User: The target is ATP-dependent Clp protease adapter protein ClpS, from Candidatus Pelagibacteraceae.

Target sequence: MKKKLDIIEKIKDQKKNKKPTLYKIIILNDDFTTMEFVVKILIMFLNKSKRQAVSLMTKVHNEGSAVCGLYAMDIAITIQKKIHNYSRINLQPLKCIIK

Starting nanobody, numbered sequentially: EVQLLESGGGEVQPGGSLRLSCAASGFTLGYGAMSWYRQAPGKQREWVSTIGFGGGTEYAESVKGRFTISRDNAKNTLYLQMSSLRAEDTAVYYCARNPNMRANVYDESDYDVWGQGTLVTVKP

In silico complex, binder last:
């Protein structure tokens, strides 16, 4: 009985301590991507509301970049690939990085 | 289709007023910079006024204090309120958009969509 409880608590402790490392998706400014396109990708791929997307787009415009989300690495890579593919299909040079 | 359509031009006496409108379709006018340019007969097109993404306004020295640029996002329409009009203000007036994230708002080549123009004539 006591051994099973110890094992259960060890499993609970390991689940508590297994926080994924979170990585920043950062949108970079450029001269040619349109403001509407930046808003669109923030809504479509980064789960932003319209208001949040406009705020982040404004930060990219004013400051050169913005942190637009925190994700586990595999999710961040998937989102980056989707954003880049969608951007290139739409002839937008938008770039995002993962840090 | 992205389009701009100017209206509100006409004939006016010196000292008179006109309000130009520029209706936008196919895009959201509030995202980016919008400008008015004008071209008098035989002259190069010249910059008149810009309203930036953040709502900041700039004016050519020749129209400062007489012209007011504004934007109504609910109607998706750009305006130019012109007052104290002079003969030298006679021109075709164009609206243009610059939708880009980090465009030079004063570089005419960064404006990708232009209206067909509306004629303003200030009688001598």
């Amino acid at each position: 009985m006591k051994k099973k409880l110890d094992i259960i608590e060890k499993i609970k402790d390991q689940k508590k301590n297994k926080k994924p490392t979170l990585y920043k998706i950062i949108i970079l400014n450029d001269d040619f991507t349109t403001m509407e396109f930046v808003v669109k990708i923030l809504i479509m791929f980064l789960n932003k509301s319209k208001r949040q997307a406009v705020s982040l787009m404004t930060k990219v415009h004013n400051e050169g970049s913005a942190v637009c989300g925190l994700y586990a690495m595999d999710i961040a890579i998937t989102i980056q690939k989707k954003i880049h593919n969608y951007s290139r299909i739409n002839l937008q040079p938008l770039k995002c990085i993962i840090k | 289709e992205v389009q701009l359509l100017e209206s509100g031009g006409g004939e006016v006496q010196p000292g008179g007023s006109l309000r130009l409108s520029c209706a936008a379709s196919g895009f959201t006018l509030g995202y980016g910079a919008m400008s008015w340019y004008r071209q008098a007969p035989g002259k190069q097109r010249e910059w008149v006024s810009t309203i930036g993404f953040g709502g900041g306004t700039e004016y050519a020295e020749s129209v400062k204090g007489r012209f007011t640029i504004s934007r109504d996002n609910a109607k998706n329409t750009l305006y130019l309120q012109m007052s104290s009009l002079r003969a030298e203000d006679t021109a075709v007036y164009y609206c243009a958009r610059n939708p880009n994230m980090r465009a030079n708002v004063y570089d005419e080549s960064d404006y990708d969509v232009w209206g067909q123009g509306t004629l303003v004539t200030v009688k001598p």

Expert: The structures and binding effects are predictions, not measurements, and may be mistaken.

User: What does F27K/Y31F do to the binder?

Expert: Binder F27 grazes target E36, while Y31 rests against target E36, V54 and M57. The variant comes out ahead in the prediction and becomes the running best. F31 adds target M35 and V39, K27 has no stable contact, and binder T28 loses its backbone hydrogen bond to E36. Dropping the hydroxyl may suit this largely hydrophobic patch, though neither substitution is tested alone.

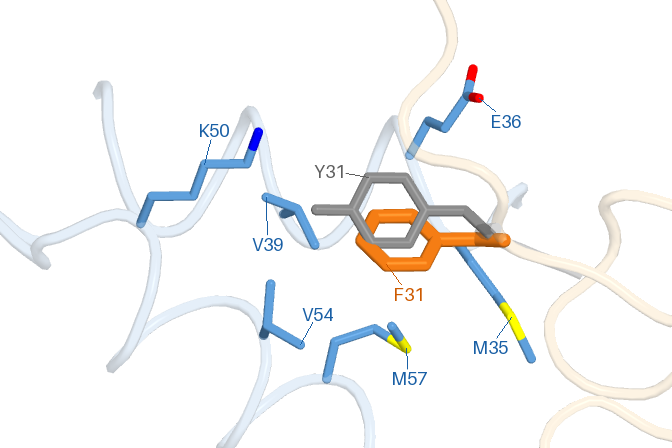
Y31F beside target M35, E36, V39, V54 and M57, with the old side chain gray, the new orange and target residues blue. Dashes in these pictures mark polar contacts in a single prediction; some don't hold up in repeat predictions, and the text doesn't count them.

User: What about L29Q/M101T/R102Y?

Expert: L29 has no lasting contact. M101 nestles among target M35, V38, M57, V60 and H61, its backbone hydrogen-bonding to T33 and H61. R102 bonds to target D30's backbone and forms a salt bridge with D31. The prediction puts this variant far behind, without a reliable pose. Losing methionine's reach and arginine's charge could both matter.

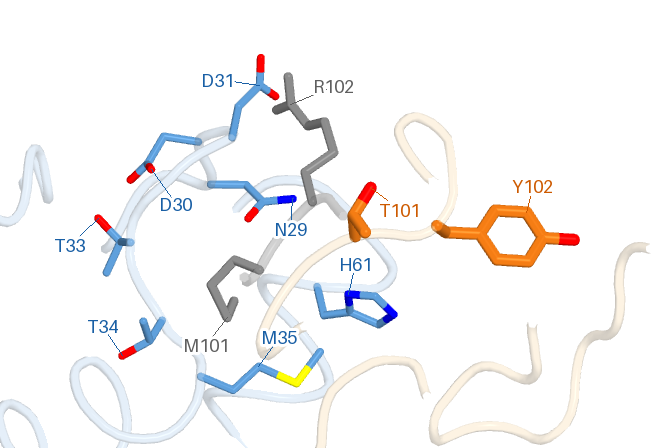
M101T/R102Y overlaid on the earlier pose, near target D30, D31, M35 and H61.

User: And T28I/N100K?

Expert: T28 now lacks a steady partner, while N100 lies against target F32 and hydrogen-bonds to D31's backbone. This pair comes out ahead in the prediction and is carried forward. I28 meets target E36, K100 stays on F32, and binder F53 gains target H61, although R102 loses its backbone bond. Added packing may explain the gain.

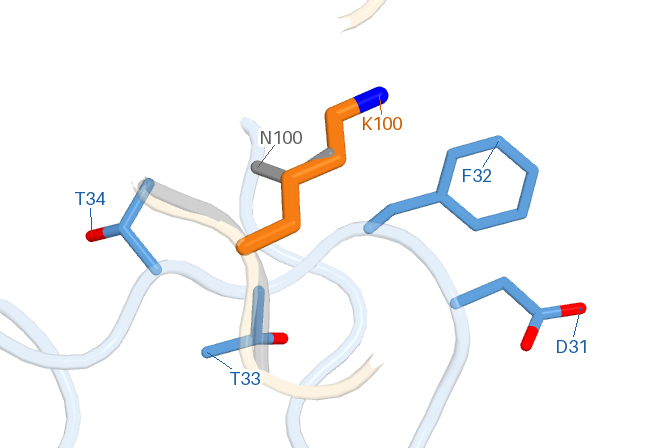
N100K beside target D31, F32, T33 and T34.

User: How does K27F/G52R/N104R fare?

Expert: None of the old residues touches the target consistently. The variant is predicted to come out ahead, making it the running best. F27 brushes target E36, R104 brushes target F32, and R52 has no stable partner. Such light contacts do not explain the result.

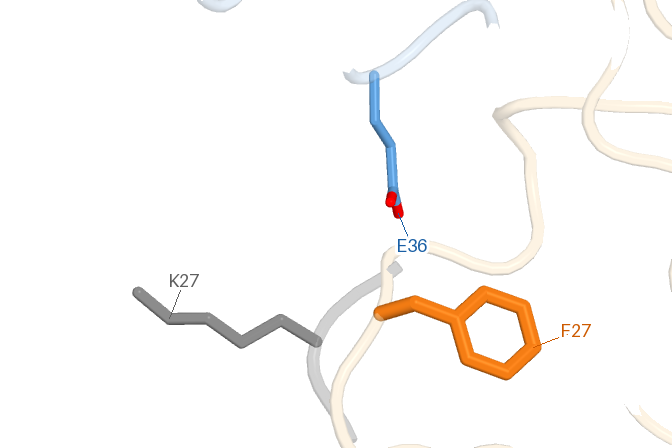
K27F beside target E36.

User: What happens with G30S/F31L/K100N?

Expert: G30 has no steady contact, F31 covers target E36, V39 and V54, and K100 leans on target F32. This one falls behind in the prediction. L31 keeps only E36, and a salt bridge from binder R97 to target E36 disappears, though N100 regains its hydrogen bond. Leucine may be too small to reach both valines.

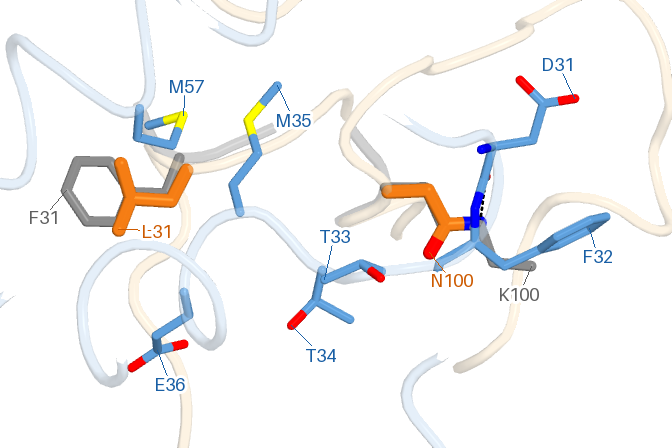
F31L/K100N near target D31, F32, E36 and M57.

User: And R97H/P99E/K100D?

Expert: R97 pairs with target E36 and K100 touches target F32. P99 sits on target T34 and shares a backbone hydrogen bond with M35. The variant lands far behind in the prediction, with no dependable placement. Trading positive charges for negative ones near target D31 and E36 plausibly causes repulsion.

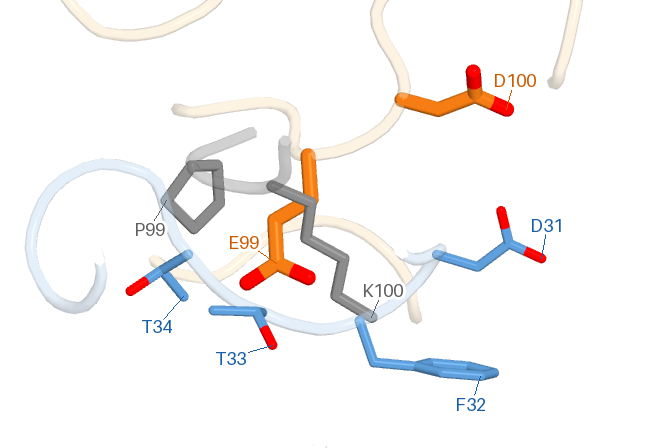
P99E/K100D overlaid on the earlier pose, beside target D31, F32 and T34.

User: What does G32I/R102Y do?

Expert: Binder G32 grazes target M35, and R102 lies along target N29, D30 and D31, salt-bridging the last. The prediction leaves this pair far behind, its pose uncertain. Tyrosine cannot replace that charge, and isoleucine may crowd the space glycine leaves.

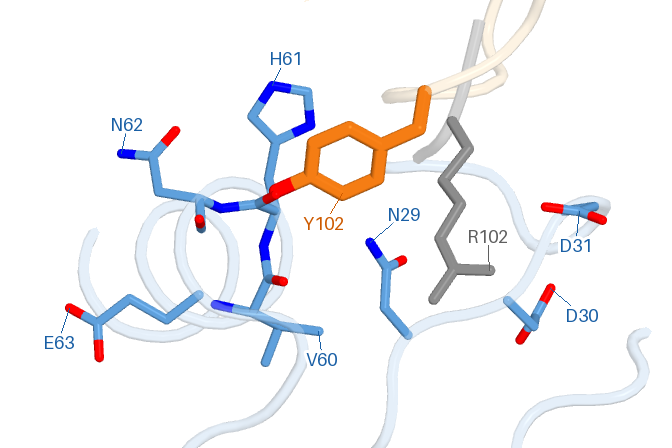
R102Y overlaid on the earlier pose, near target N29, D30 and D31.

User: How about I28T/M101W?

Expert: I28 lightly touches target E36 and K50. M101 fills a pocket lined by target N29, T34, M35, V38, M57, V60 and H61. This variant comes out far behind in the prediction and cannot be placed reliably. Tryptophan's rigid rings are probably too bulky for a pocket that accepts flexible methionine.

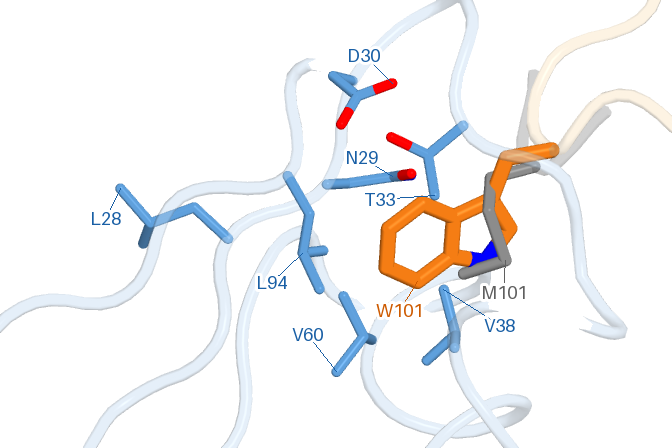
M101W among target N29, T33, V38, V60 and L94.

User: And F53V/K100Y?

Expert: F53 spans target M35, M57, T58 and H61, while K100 contacts target F32. In the prediction, the pair finishes far behind. V53 retains only M35, Y100 touches target F32 and T34, and binder M101 trades target N29 and T34 for T33. Losing the broad ring at 53 is a likely cost, though Y100 may contribute.

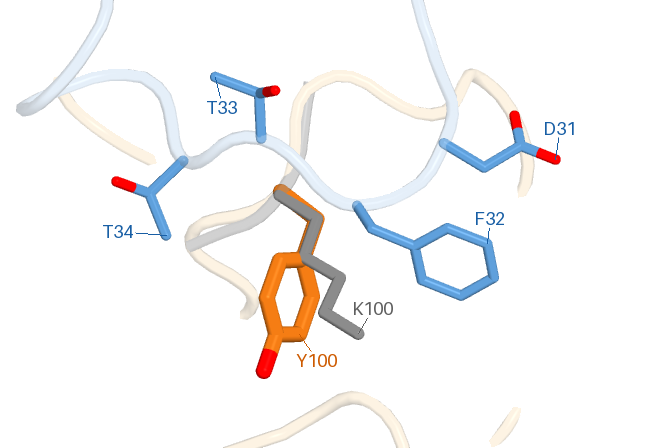
K100Y beside target D31, F32, T33 and T34.

User: What comes of G32H/F53I/M101E?

Expert: Binder G32 skims target M35, F53 covers the patch around target M57, and M101 occupies the pocket. The predicted result is far behind, with no trustworthy pose. Burying glutamate's charge among hydrophobic residues is probably costly, but the three effects cannot be separated.

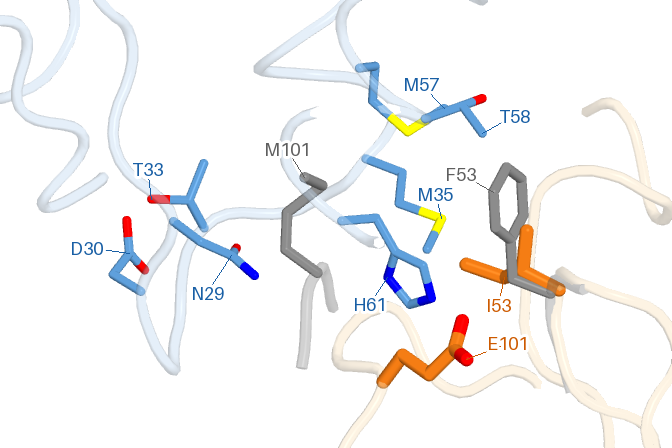
F53I/M101E overlaid on the earlier pose, near target M35, M57, T58 and H61.

User: And I28D/P99K/R102W?

Expert: I28 brushes target E36 and K50, P99 meets target T34 and M35, and R102 pairs with target D31. This set trails far behind in the prediction, its placement unresolved. Tryptophan cannot form the salt bridge, and the new aspartate may repel target E36.

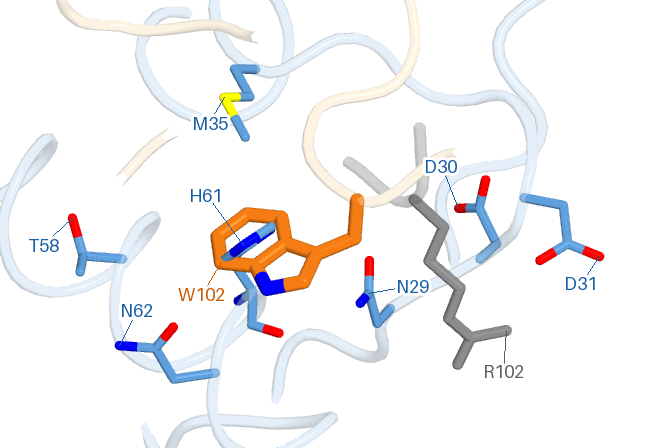
R102W overlaid on the earlier pose, near target N29, D30, D31 and H61.

User: What about P99S/M101N?

Expert: P99 rests on target T34, next to M101 in the pocket. The prediction ranks the variant far behind and yields no convincing pose. Shorter, polar asparagine probably fills the hydrophobic space poorly, while serine's share is unknown.

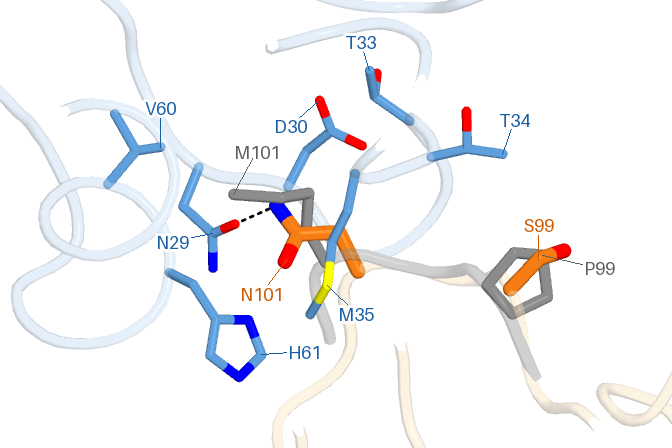
P99S/M101N near target T33, T34, M35 and H61.

User: How does G32N/P99N/K100N compare?

Expert: Binder G32 just reaches target M35, while P99 and K100 lie on target T34 and F32. It comes out far behind in the prediction, lacking a settled pose. Every variant replacing binder G32 fares similarly, suggesting little room there, although each carries other substitutions.

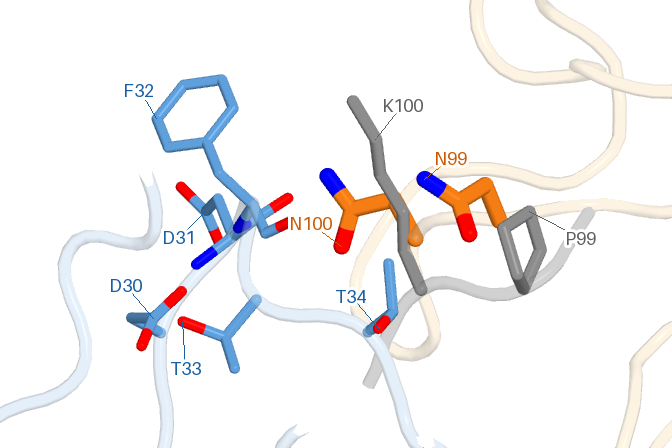
P99N/K100N overlaid on the earlier pose, beside target D31, F32 and T34.

User: And I28T/P99G?

Expert: I28 grazes target E36 and K50, and P99 touches target T34 while bonding to M35's backbone. The two designs come out about level in the prediction, so the running best stays. G99 loses the T34 contact but keeps the bond, and T28 adds a backbone hydrogen bond to E36. The backbone at 99 may matter more than the ring, unless the substitutions offset each other.

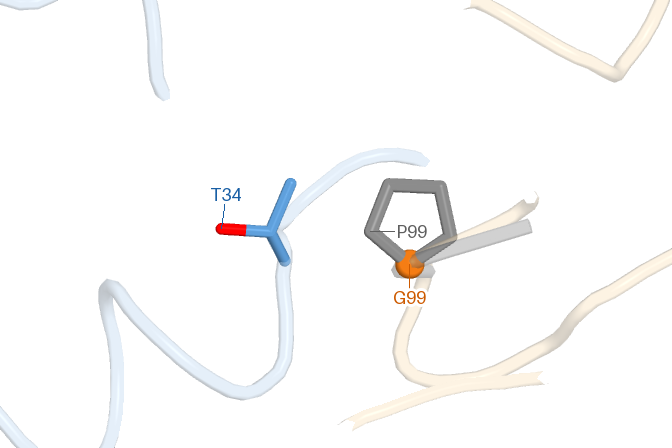
P99G beside target T34.

User: What about I28T/K100M?

Expert: I28 has those same light contacts, and K100 rests on target F32. This variant drops behind in the prediction. T28 again bonds to target E36 and M100 touches target D31 and F32, but binder R97 loses its salt bridge. Since I28T is tolerated alongside P99G, the likelier cause is removing lysine's charge near the target's acidic loop.

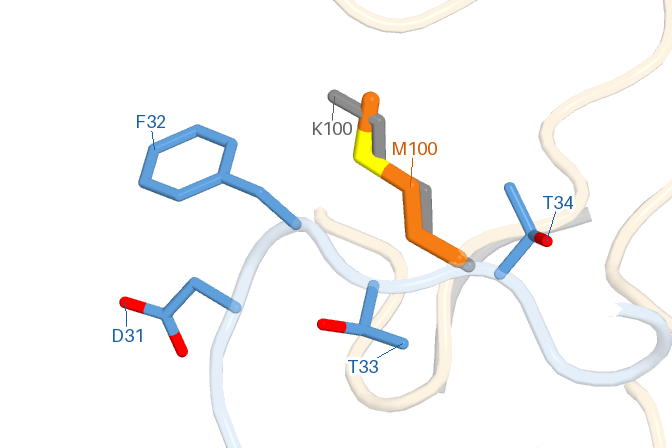
K100M beside target D31, F32, T33 and T34.

User: And F31M/F53V/M101S?

Expert: F31 contacts target E36, V39 and V54, F53 covers target M35, M57, T58 and H61, and M101 fills the pocket. The prediction places the variant far behind, with no clear pose. Shrinking all three probably removes much of the hydrophobic interface.

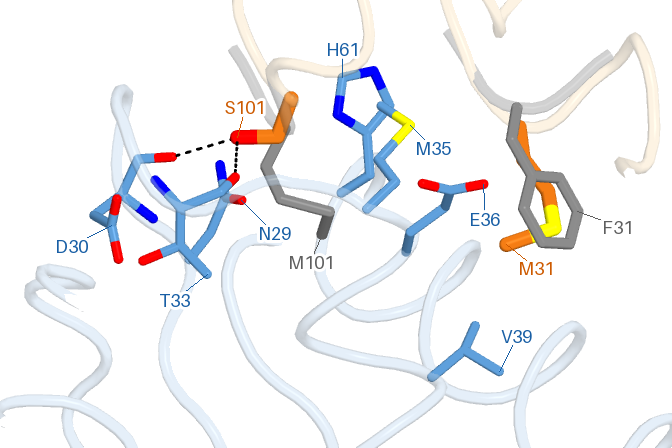
F31M/M101S near target T33, M35, E36, V39 and H61.

User: What does F53Y/P99R do?

Expert: F53 lies across that same patch, and P99 meets target T34 and M35. The pair comes out behind in the prediction. Both keep their contacts, Y53 adds a hydrogen bond to target T58, and R99 forms a salt bridge with target E36. However, binder R97 loses its own bridge and M101 loses target N29. The new polar bonds may not repay those losses and the cost of shedding water.

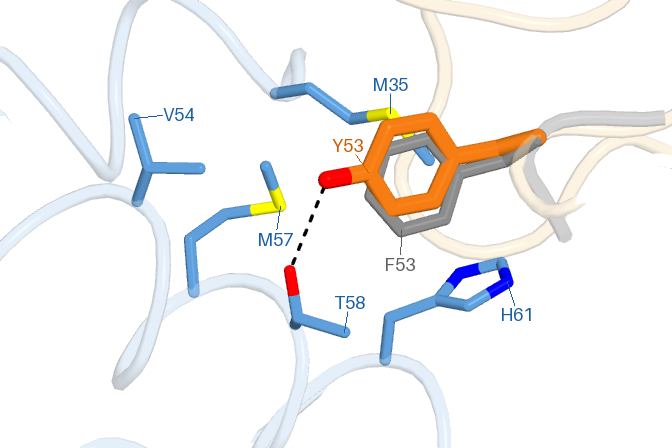
F53Y beside target M35, V54, M57, T58 and H61.

User: Which design is best overall?

Expert: The fourth variant, which differs from the start by T28I/Y31F/G52R/N100K/N104R. It comes out far ahead of the start in the prediction, with a confidently modelled interface.

Its sequence: EVQLLESGGGEVQPGGSLRLSCAASGFILGFGAMSWYRQAPGKQREWVSTIRFGGGTEYAESVKGRFTISRDNAKNTLYLQMSSLRAEDTAVYYCARNPKMRARVYDESDYDVWGQGTLVTVKP

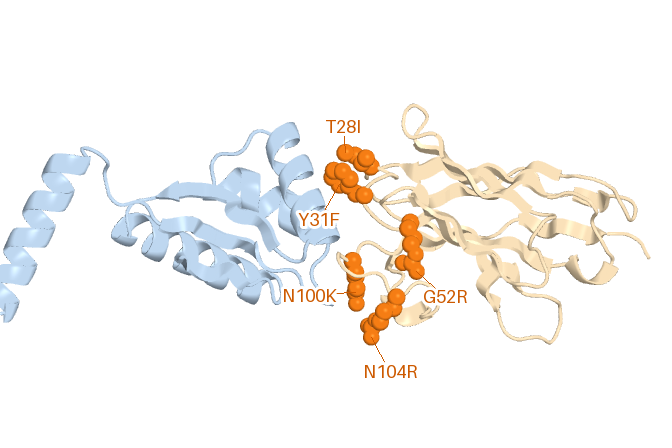
The final complex, with the target pale blue, the binder pale orange and side chains that differ from the start as orange spheres.

User: What does this target want from a binder?

Expert: The predictions favor a slender, hydrophobic methionine at binder position 101, filling the pocket while its backbone bonds to target T33 and H61. They favor phenylalanines at 31 and 53 to cover the neighboring helical surfaces. Positive side chains suit the acidic surroundings: R97 pairs with target E36, R102 pairs with target D31, and K100 lies on target F32. Position 99 supplies a backbone bond to target M35, with proline or apparently glycine.

Because substitutions come in groups, individual effects remain inferences. The predictions argue against shortening, enlarging or charging residue 101, shrinking either phenylalanine, adding bulk at binder G32, or giving up the positive charges near target D31 and E36.